# Fitting an antibody to an SCP2 domain

The binder covers a patch where the target's helices present largely hydrophobic side chains, next to strands and loops bearing polar and charged ones. The target is an SCP2 domain-containing protein from Acidimicrobiaceae, possibly just one domain of it. Every structure and outcome here comes from prediction, so effects on binding are plausible estimates rather than measurements.

Target: MGKWLSQEWIDDTKALGGDMPVRPGLGAKINYLVTDGPEGDAQYFWVVEDGRLSDAGLGELEGAELQMTMTYEDARSIQTGSLDANTAFMQGKLKVTGSDMSKLLQLLPITSSPEYRTLETKLAELTEF

Starting antibody Fv: VH: EVQLVQSGAEVKKPGASVKVSCKASGYTSKSYFIYWVRQAPGQGLEWIGEIVSYNGETNFNEKFKSRATLTVDTSTSTAYLELSSLRSEDTAVYYCARLRGKYYWGQGTLVTVSS VL: DIQMTQSPSSLSASVGDRVTITCKASQNIYDFLAWFQQKPGKAPKGLIYSADKLESGVPSRFSGSGSGTDFTLTISSLQPEDFATYYCQQFLLSPYTFGQGTKVEIK

Predicted complex (target, then binder):
């Protein structure tokens, strides 16, 4: 089991996200900031291309179109499946900014899919929180 | 409990600037959004923009982007909206709000722009 | 910008009536919609988020439904304190636009 927010967790995320269905033209470059954690703040990024995770890593990606900001506890709730990401957004717990906010439209078909819910479940099972 | 208290009413001439403050209390998280909304007399609500307290990142309604500045002073838990080059159509009640599970609203600040 | 159109602009109803207010988006906004209540001289108050989820502390006579482009706010049994103007707001794309409002008057 990989510790959440570790390189092992990133590797698991890439493996599962790379197996998502192809959705031509849907994607975004996304930075994540997780604040107020027990080991301080954490940053990671995703690159979604054609509906699949083509890259992910720790740190900040230069040129990302979206920035997602969450507290550690809110992000943990999303990762464990106890808080839906869209609900978190509507409750002000997932904060989205960026140079191209229209990219959220390209993510919605992906994150609303049954395959994405399966990915979340599998990743949570591999993760030590 | 979260409370938002805004600065008092302002009367300005066209071309001036105004800076509305929004002070939060009872909130312990360092990462939150502050939303800004206005309402002209007898009119509906208009979203101005938002700011993330942690890093100062913003989203704006493009209508206001060239004239509006959003800031947060984390040491005093106070957000600010500054609107420059004021016009008579900027006369409105300006509201700040926080969203954390539910909405917490300031009491509103009337800004009157008249010659 | 995504336009939000509310219907009706105003209505009059009696205490105990079922009241429905509609909100139509100019494009698919999924369930990224909230409803607000505003009484004269007061700040808005959140009622519903994610189209159908009730904010804590909001009376259960309020409910929301819909997805995509068509949304409804329902008050199952109108009370005297429900005299107010109601607004929808979309949260899919910035700017996060409001509907023009629906004024509910008690007969």
């Amino acid at each position: 089991m990989g510790k959440w927010l570790s390189q092992e967790w990133i590797d698991d995320t890439k493996a599962l996200g790379g197996d998502m269905p192809v959705r031509p033209g849907l994607g975004a470059k996304i930075n994540y900031l997780v604040t107020d954690g027990p080991e301080g703040d954490a940053q990671y990024f995703w690159v979604v291309e054609d509906g699949r995770l083509s890259d992910a890593g720790l740190g900040e990606l230069e040129g990302a179109e979206l920035q997602m900001t969450m507290t550690y506890e809110d992000a943990r709730s999303i990762q464990t499946g106890s808080l839906d990401a869209n609900t978190a957004f509507m409750q002000g717990k997932l904060k989205v900014t960026g140079s191209d906010m229209s990219k959220l439209l390209q993510l919605l078909p992906i994150t609303s899919s049954p395959e994405y819910r399966t990915l979340e479940t599998k990743l949570a099972e591999l993760t030590e929180f | 409990e979260v409370q938002l208290v805004q600065s008092g009413a302002e009367v300005k001439k066209p071309g001036a600037s105004v800076k509305v403050s929004c002070k939060a209390s009872g909130y312990t998280s360092k990462s939150y959004f502050i939303y800004w909304v206005r309402q002209a007399p007898g009119q509906g609500l208009e979203w101005i923009g938002e700011i993330v307290s942690y890093n100062g990142e913003t989203n704006f309604n493009e209508k206001f982007k060239s004239r509006a500045t959003l800031t947060v002073d984390t040491s005093t838990s106070t957000a600010y909206l500054e609107l420059s080059s004021l016009r008579s159509e900027d006369t409105a009640v300006y509201y700040c709000a926080r969203l954390r599970g539910k909405y917490y609203w300031g009491q509103g600040t009337l800004v009157t722009v008249s010659s | 910008d995504i336009q939000m159109t509310q219907s009706p602009s105003s209505l009059s109803a009696s205490v105990g009536d079922r009241v429905t207010i509609t909100c139509k988006a100019s494009q698919n906004i999924y369930d990224f919609l909230a409803w607000f209540q505003q009484k004269p001289g007061k700040a808005p108050k959140g009622l519903i988020y994610s189209a159908d989820k009730l904010e804590s502390g909001v009376p259960s006579r309020f409910s929301g439904s819909g997805s995509g482009t068509d949304f409804t706010l329902t008050i199952s049994s109108l009370q005297p304190e429900d005299f107010a103007t109601y607004y929808c707001q979309q949260f899919l794309l910035s700017p996060y636009t409001f509907g023009q409002g629906t004024k509910v008057e008690i007969k």

The prefixes H: and L: mark the binder's heavy and light chains, each numbered sequentially; unprefixed residues belong to the target. Each trial mutates the parent, the best design so far.

## Trial 1

What follows from R to K at position H:100, where arginine forms a salt bridge with D74, rests against K93 and lies near the like-charged K95?

Computed binding drops sharply, and no reliable pose emerges. Lysine keeps the charge, so arginine's reach and branched hydrogen-bonding tip probably matter.

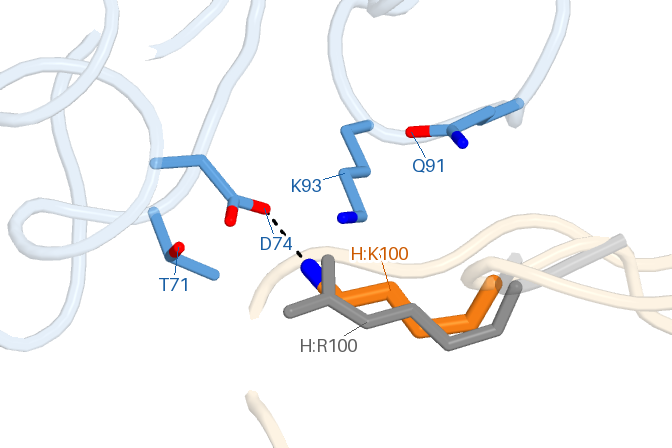
R to K at H:100 near D74 and K93, with the old side chain gray, the new orange and target residues blue. The close-ups each come from a single predicted structure, whose polar contacts are dashed; the description keeps to bonds found in a majority of the models.

## Trial 2

L:Y49, in the framework, lies against M90 and hydrogen-bonds to Q91; L:Y96 grazes F89 and M101. How do Y to L at position L:49 and Y to W at position L:96 fare?

The calculation strongly disfavors them and cannot place the binder with confidence. Leucine cannot make the side-chain hydrogen bond, though tryptophan's bulk might also be responsible.

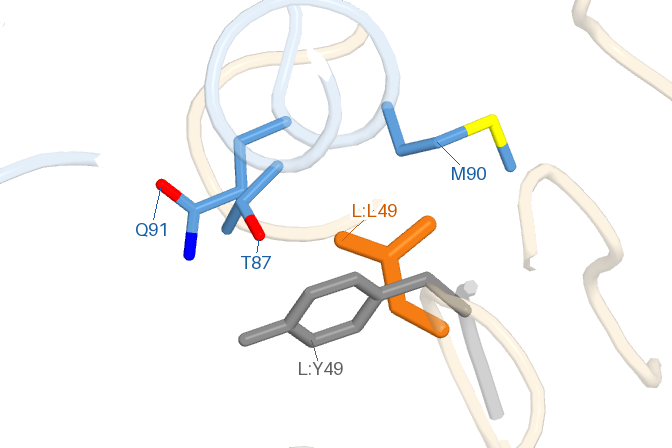
Y to L at L:49 near M90 and Q91, overlaid on the parent's pose.

## Trial 3

H:Y32 brushes K95, and L:Y30 leans on L108. What about Y to F at position H:32 with Y to N at position L:30?

The variant underperforms in silico. H:F32 has no stable contact, and L:N30 hardly reaches L108. Reduced hydrophobic cover there may contribute.

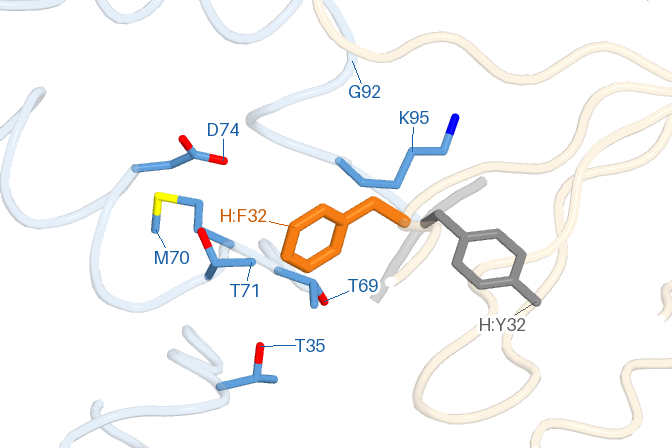
Y to F at H:32, with T69, D74 and K95.

## Trial 4

H:Y54 covers L33, T35 and D41, hydrogen-bonding to the last; H:G101 bonds to Q91 backbone to backbone. What comes of Y to N at position H:54 and G to Y at position H:101?

This scores far below the parent, with an uncertain pose. Asparagine may be too small to span the patch, or the added ring may crowd the loop.

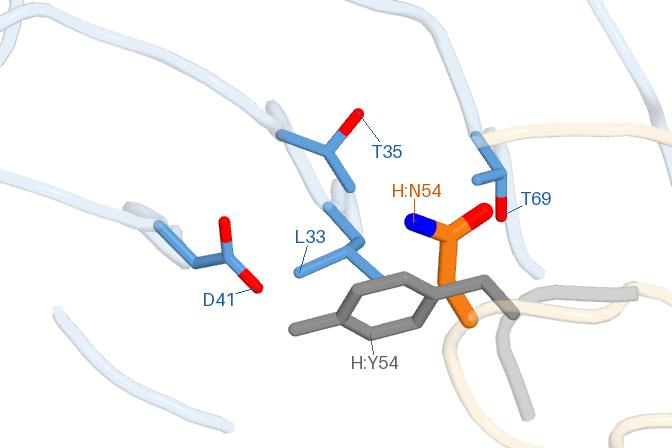
Y to N at H:54, with L33, T35 and D41.

## Trial 5

H:E57 hydrogen-bonds to T97, while H:L99 sits against Q91 and G92. How does the design take E to V at position H:57 and L to G at position H:99?

It underperforms badly in silico. Valine touches T97 without bonding, and glycine only skims M90 and Q91. H:R100 trades D74 and K93 for F89 and M90, and H:G101 loses its backbone bond, suggesting that leucine braces this loop.

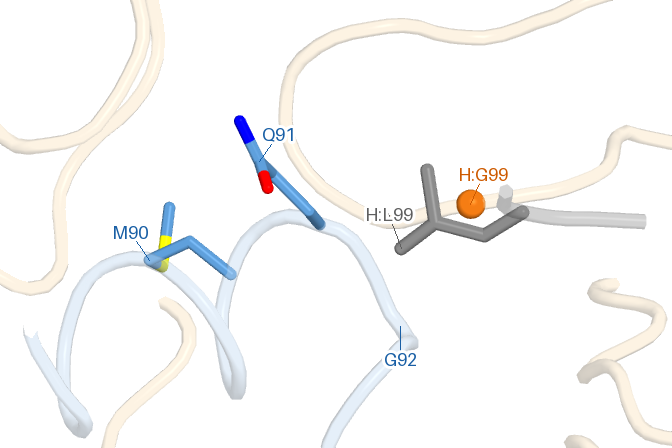
L to G at H:99, with M90, Q91 and G92.

## Trial 6

L:Y30 touches L108, and L:F32 nestles among N86, F89, M90 and L108. What do Y to M at position L:30 and F to Y at position L:32 do?

Computed binding goes down. Yet the hydrophobic contacts persist, L:Y32 hydrogen-bonds to N86, and H:K30 meets D36. These contacts leave the decline unexplained.

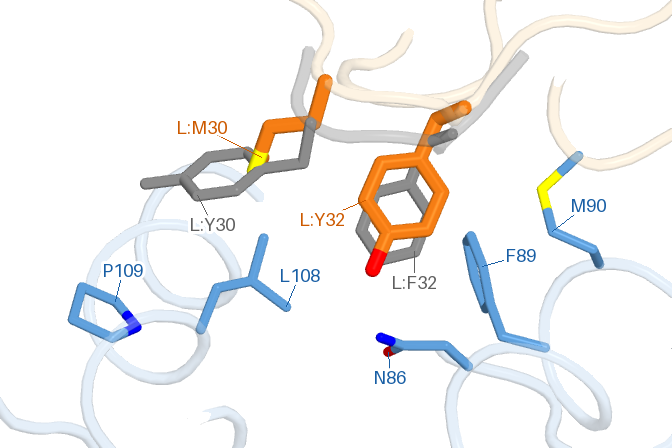
F to Y at L:32 and Y to M at L:30, with N86, F89, M90 and L108.

## Trial 7

H:Y32 lightly touches K95, as L:Y96 does F89 and M101. What is the effect of Y to F at both position H:32 and position L:96?

The pair is disfavored by the calculation. H:F32 loses its contact, and L:F96 now grazes K95. Either missing hydroxyl could matter, but such faint contacts explain little.

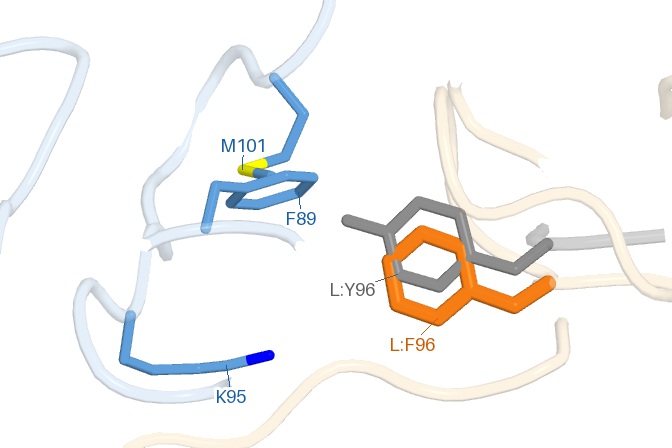
Y to F at L:96, with F89, K95 and M101.

## Trial 8

H:G101 has its backbone bond to Q91; L:I29 makes no lasting target contact. How do G to D at position H:101 and I to V at position L:29 compare?

They outperform the parent in silico, and both carry forward. Aspartate retains the bond and adds a salt bridge to K93, while L:V29 stays off the target. Charge pairing is the likely benefit, though neither mutation is tested alone.

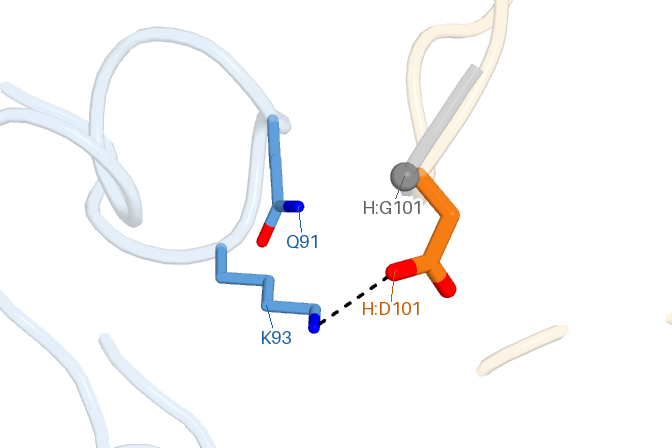
G to D at H:101, with Q91 and K93.

## Trial 9

H:E50 just reaches V96, and L:A34 just reaches M90. What happens with E to R at position H:50 and A to P at position L:34?

Computed binding falls steeply, leaving no trustworthy pose. Charge reversal could disturb the site, or proline could distort the light chain's backbone.

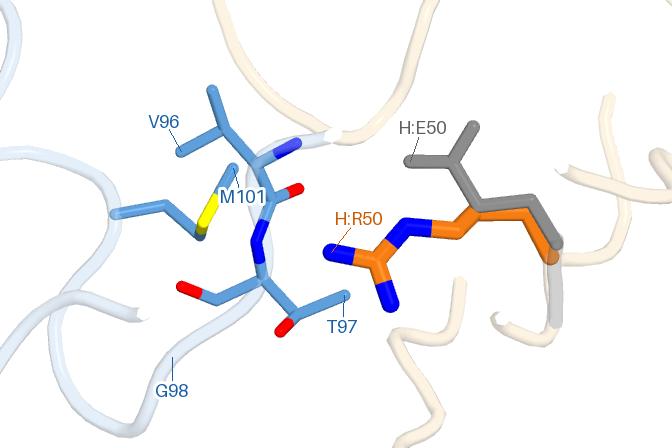
E to R at H:50 near V96 and M101, overlaid on the parent's pose.

## Trial 10

L:S94 has no consistent contact with the target. What does S to V at position L:94 bring?

Computed binding goes up, making this the new parent. Valine settles against M101, and L:F91 gains contact with F89. A small hydrophobic side chain apparently completes the packing here.

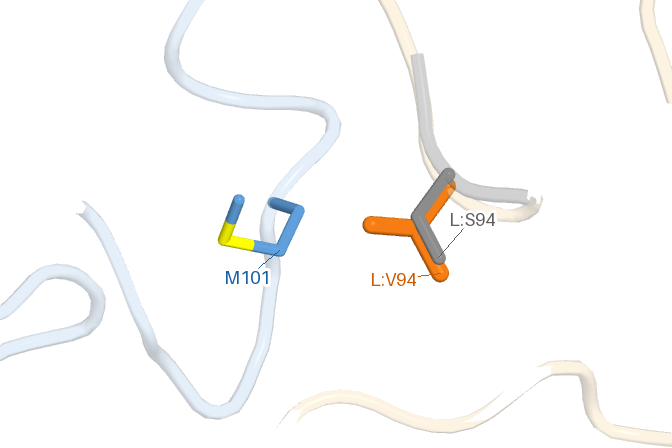
S to V at L:94, with M101.

## Trial 11

H:Y32 skims K95, and H:T58 skims T97. Where do Y to P at position H:32 and T to V at position H:58 lead?

The variant scores about level with the parent, which stays. Proline loses the contact, valine still brushes T97, and H:R100 lies near K93's like charge. Tyrosine at H:32 thus seems dispensable, at least in this pairing.

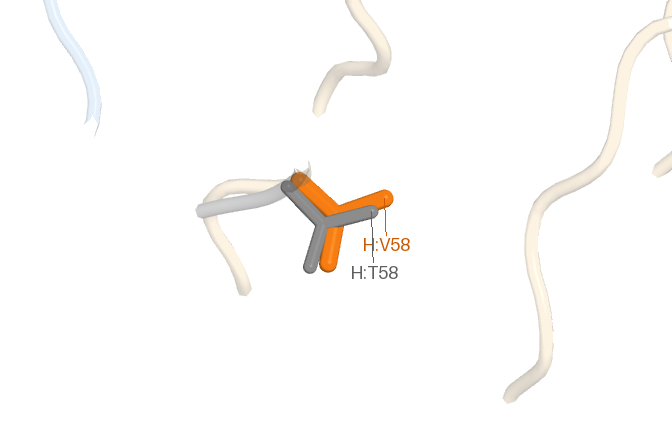
T to V at H:58, with no target residue close enough to draw.

## Trial 12

H:R100 engages D74 and K93; L:F32 contacts N86, F89, M90 and L108. What results from R to Q at position H:100 and F to I at position L:32?

The calculation heavily disfavors this. Neutral glutamine loses the salt bridge and merely grazes Q91, isoleucine keeps only F89 and M90, and H:Y54 stops packing against D41. Lost charge pairing and lost ring surface may both count.

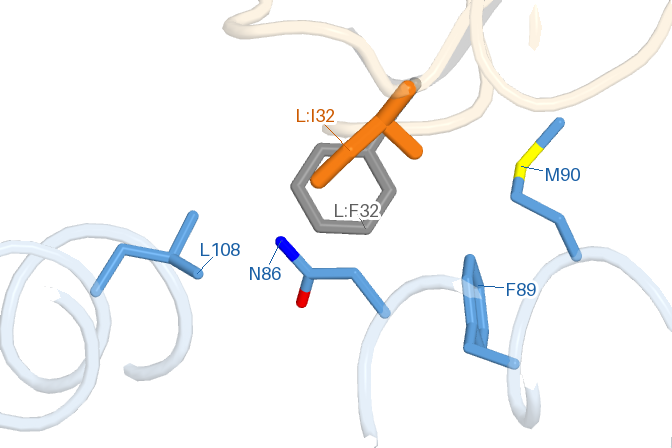
F to I at L:32, with N86, F89, M90 and L108.

## Trial 13

H:R100 pairs with D74, while L:Y49 lies on M90 and bonds to Q91. How do R to F at position H:100 and Y to K at position L:49 perform?

They score far below the parent and yield no dependable pose. Phenylalanine cannot form a salt bridge, and lysine is probably a poor cover for M90.

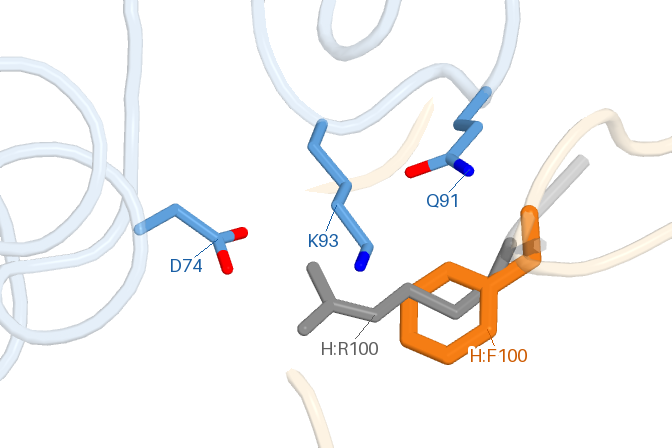
R to F at H:100, with D74, Q91 and K93.

## Trial 14

H:F33 presses on K95; H:Y103 has no steady hold on the target. What follows from F to S at position H:33 and Y to W at position H:103?

The calculation favors the pair, and both join the parent. Serine hardly touches K95, and tryptophan stays off the target. Contacts do not explain the gain; relieved crowding or better loop support is possible.

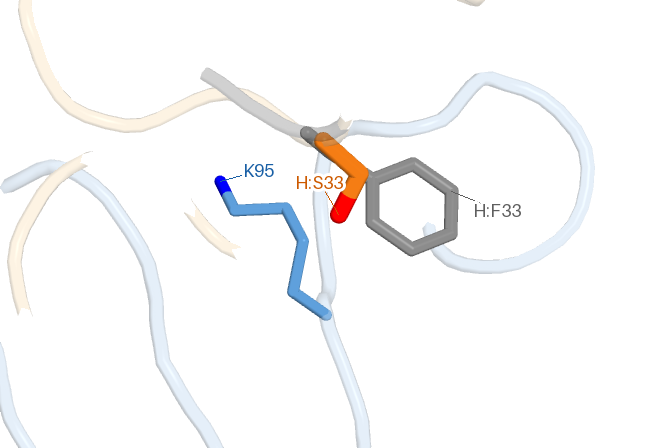
F to S at H:33, with K95.

## Trial 15

H:E50 brushes V96, and L:L93 rests on L105. What about E to R at position H:50 with L to Y at position L:93?

The variant underperforms in silico. Tyrosine keeps L105 and arginine grazes F89, but the pose shifts. H:K30 gains a salt bridge to D36, H:S33 bonds to Q91's backbone, and H:S31 switches its bond from K95 to G92. H:Y54 leaves L33 and T35, a loss that may outweigh those additions.

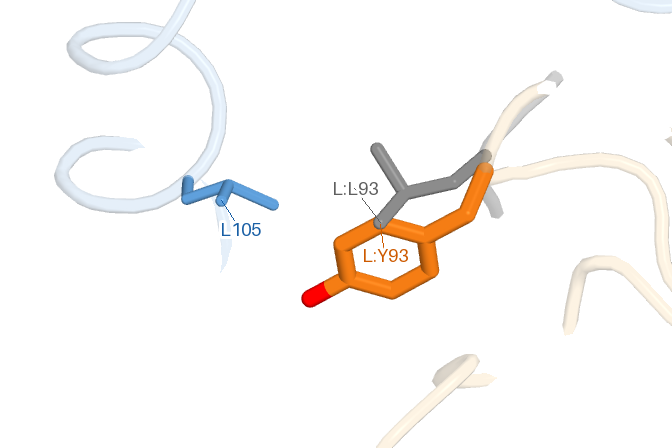
L to Y at L:93 near L105, with the parent overlaid on the new pose.

## What the target asks of a binder

The best design comes from trial 14 and carries the mutations of trials 8, 10 and 14. It scores far above the start, with a confidently predicted interface.

Final design: VH: EVQLVQSGAEVKKPGASVKVSCKASGYTSKSYSIYWVRQAPGQGLEWIGEIVSYNGETNFNEKFKSRATLTVDTSTSTAYLELSSLRSEDTAVYYCARLRDKWYWGQGTLVTVSS VL: DIQMTQSPSSLSASVGDRVTITCKASQNVYDFLAWFQQKPGKAPKGLIYSADKLESGVPSRFSGSGSGTDFTLTISSLQPEDFATYYCQQFLLVPYTFGQGTKVEIK

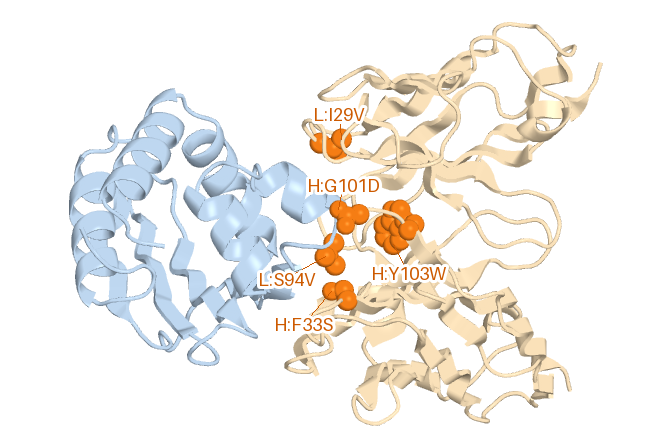
The final complex, target pale blue and binder pale orange, with side chains that differ from the start as orange spheres.

On the helices, the predictions favor hydrophobic cover: aromatic L:Y30, L:F32, L:Y49 and L:F91 over F89, M90 and L108, leucines L:L92 and L:L93 on L105, and L:V94 on M101.

On the polar side, they favor arginine at H:100 for D74 and aspartate at H:101 for K93, with H:L99 alongside. H:Y54 spans L33, T35 and D41, while H:S31, H:E57 and H:N59 hydrogen-bond to K95, T97 and V96. H:V52 lies against K95, and a small residue is acceptable at H:33.

The predictions argue against replacing H:R100, even with lysine. Less certainly, since those mutations come in pairs, they discourage shrinking H:Y54 or H:L99, removing the rings at L:30, L:32 or L:49, and placing arginine at H:50.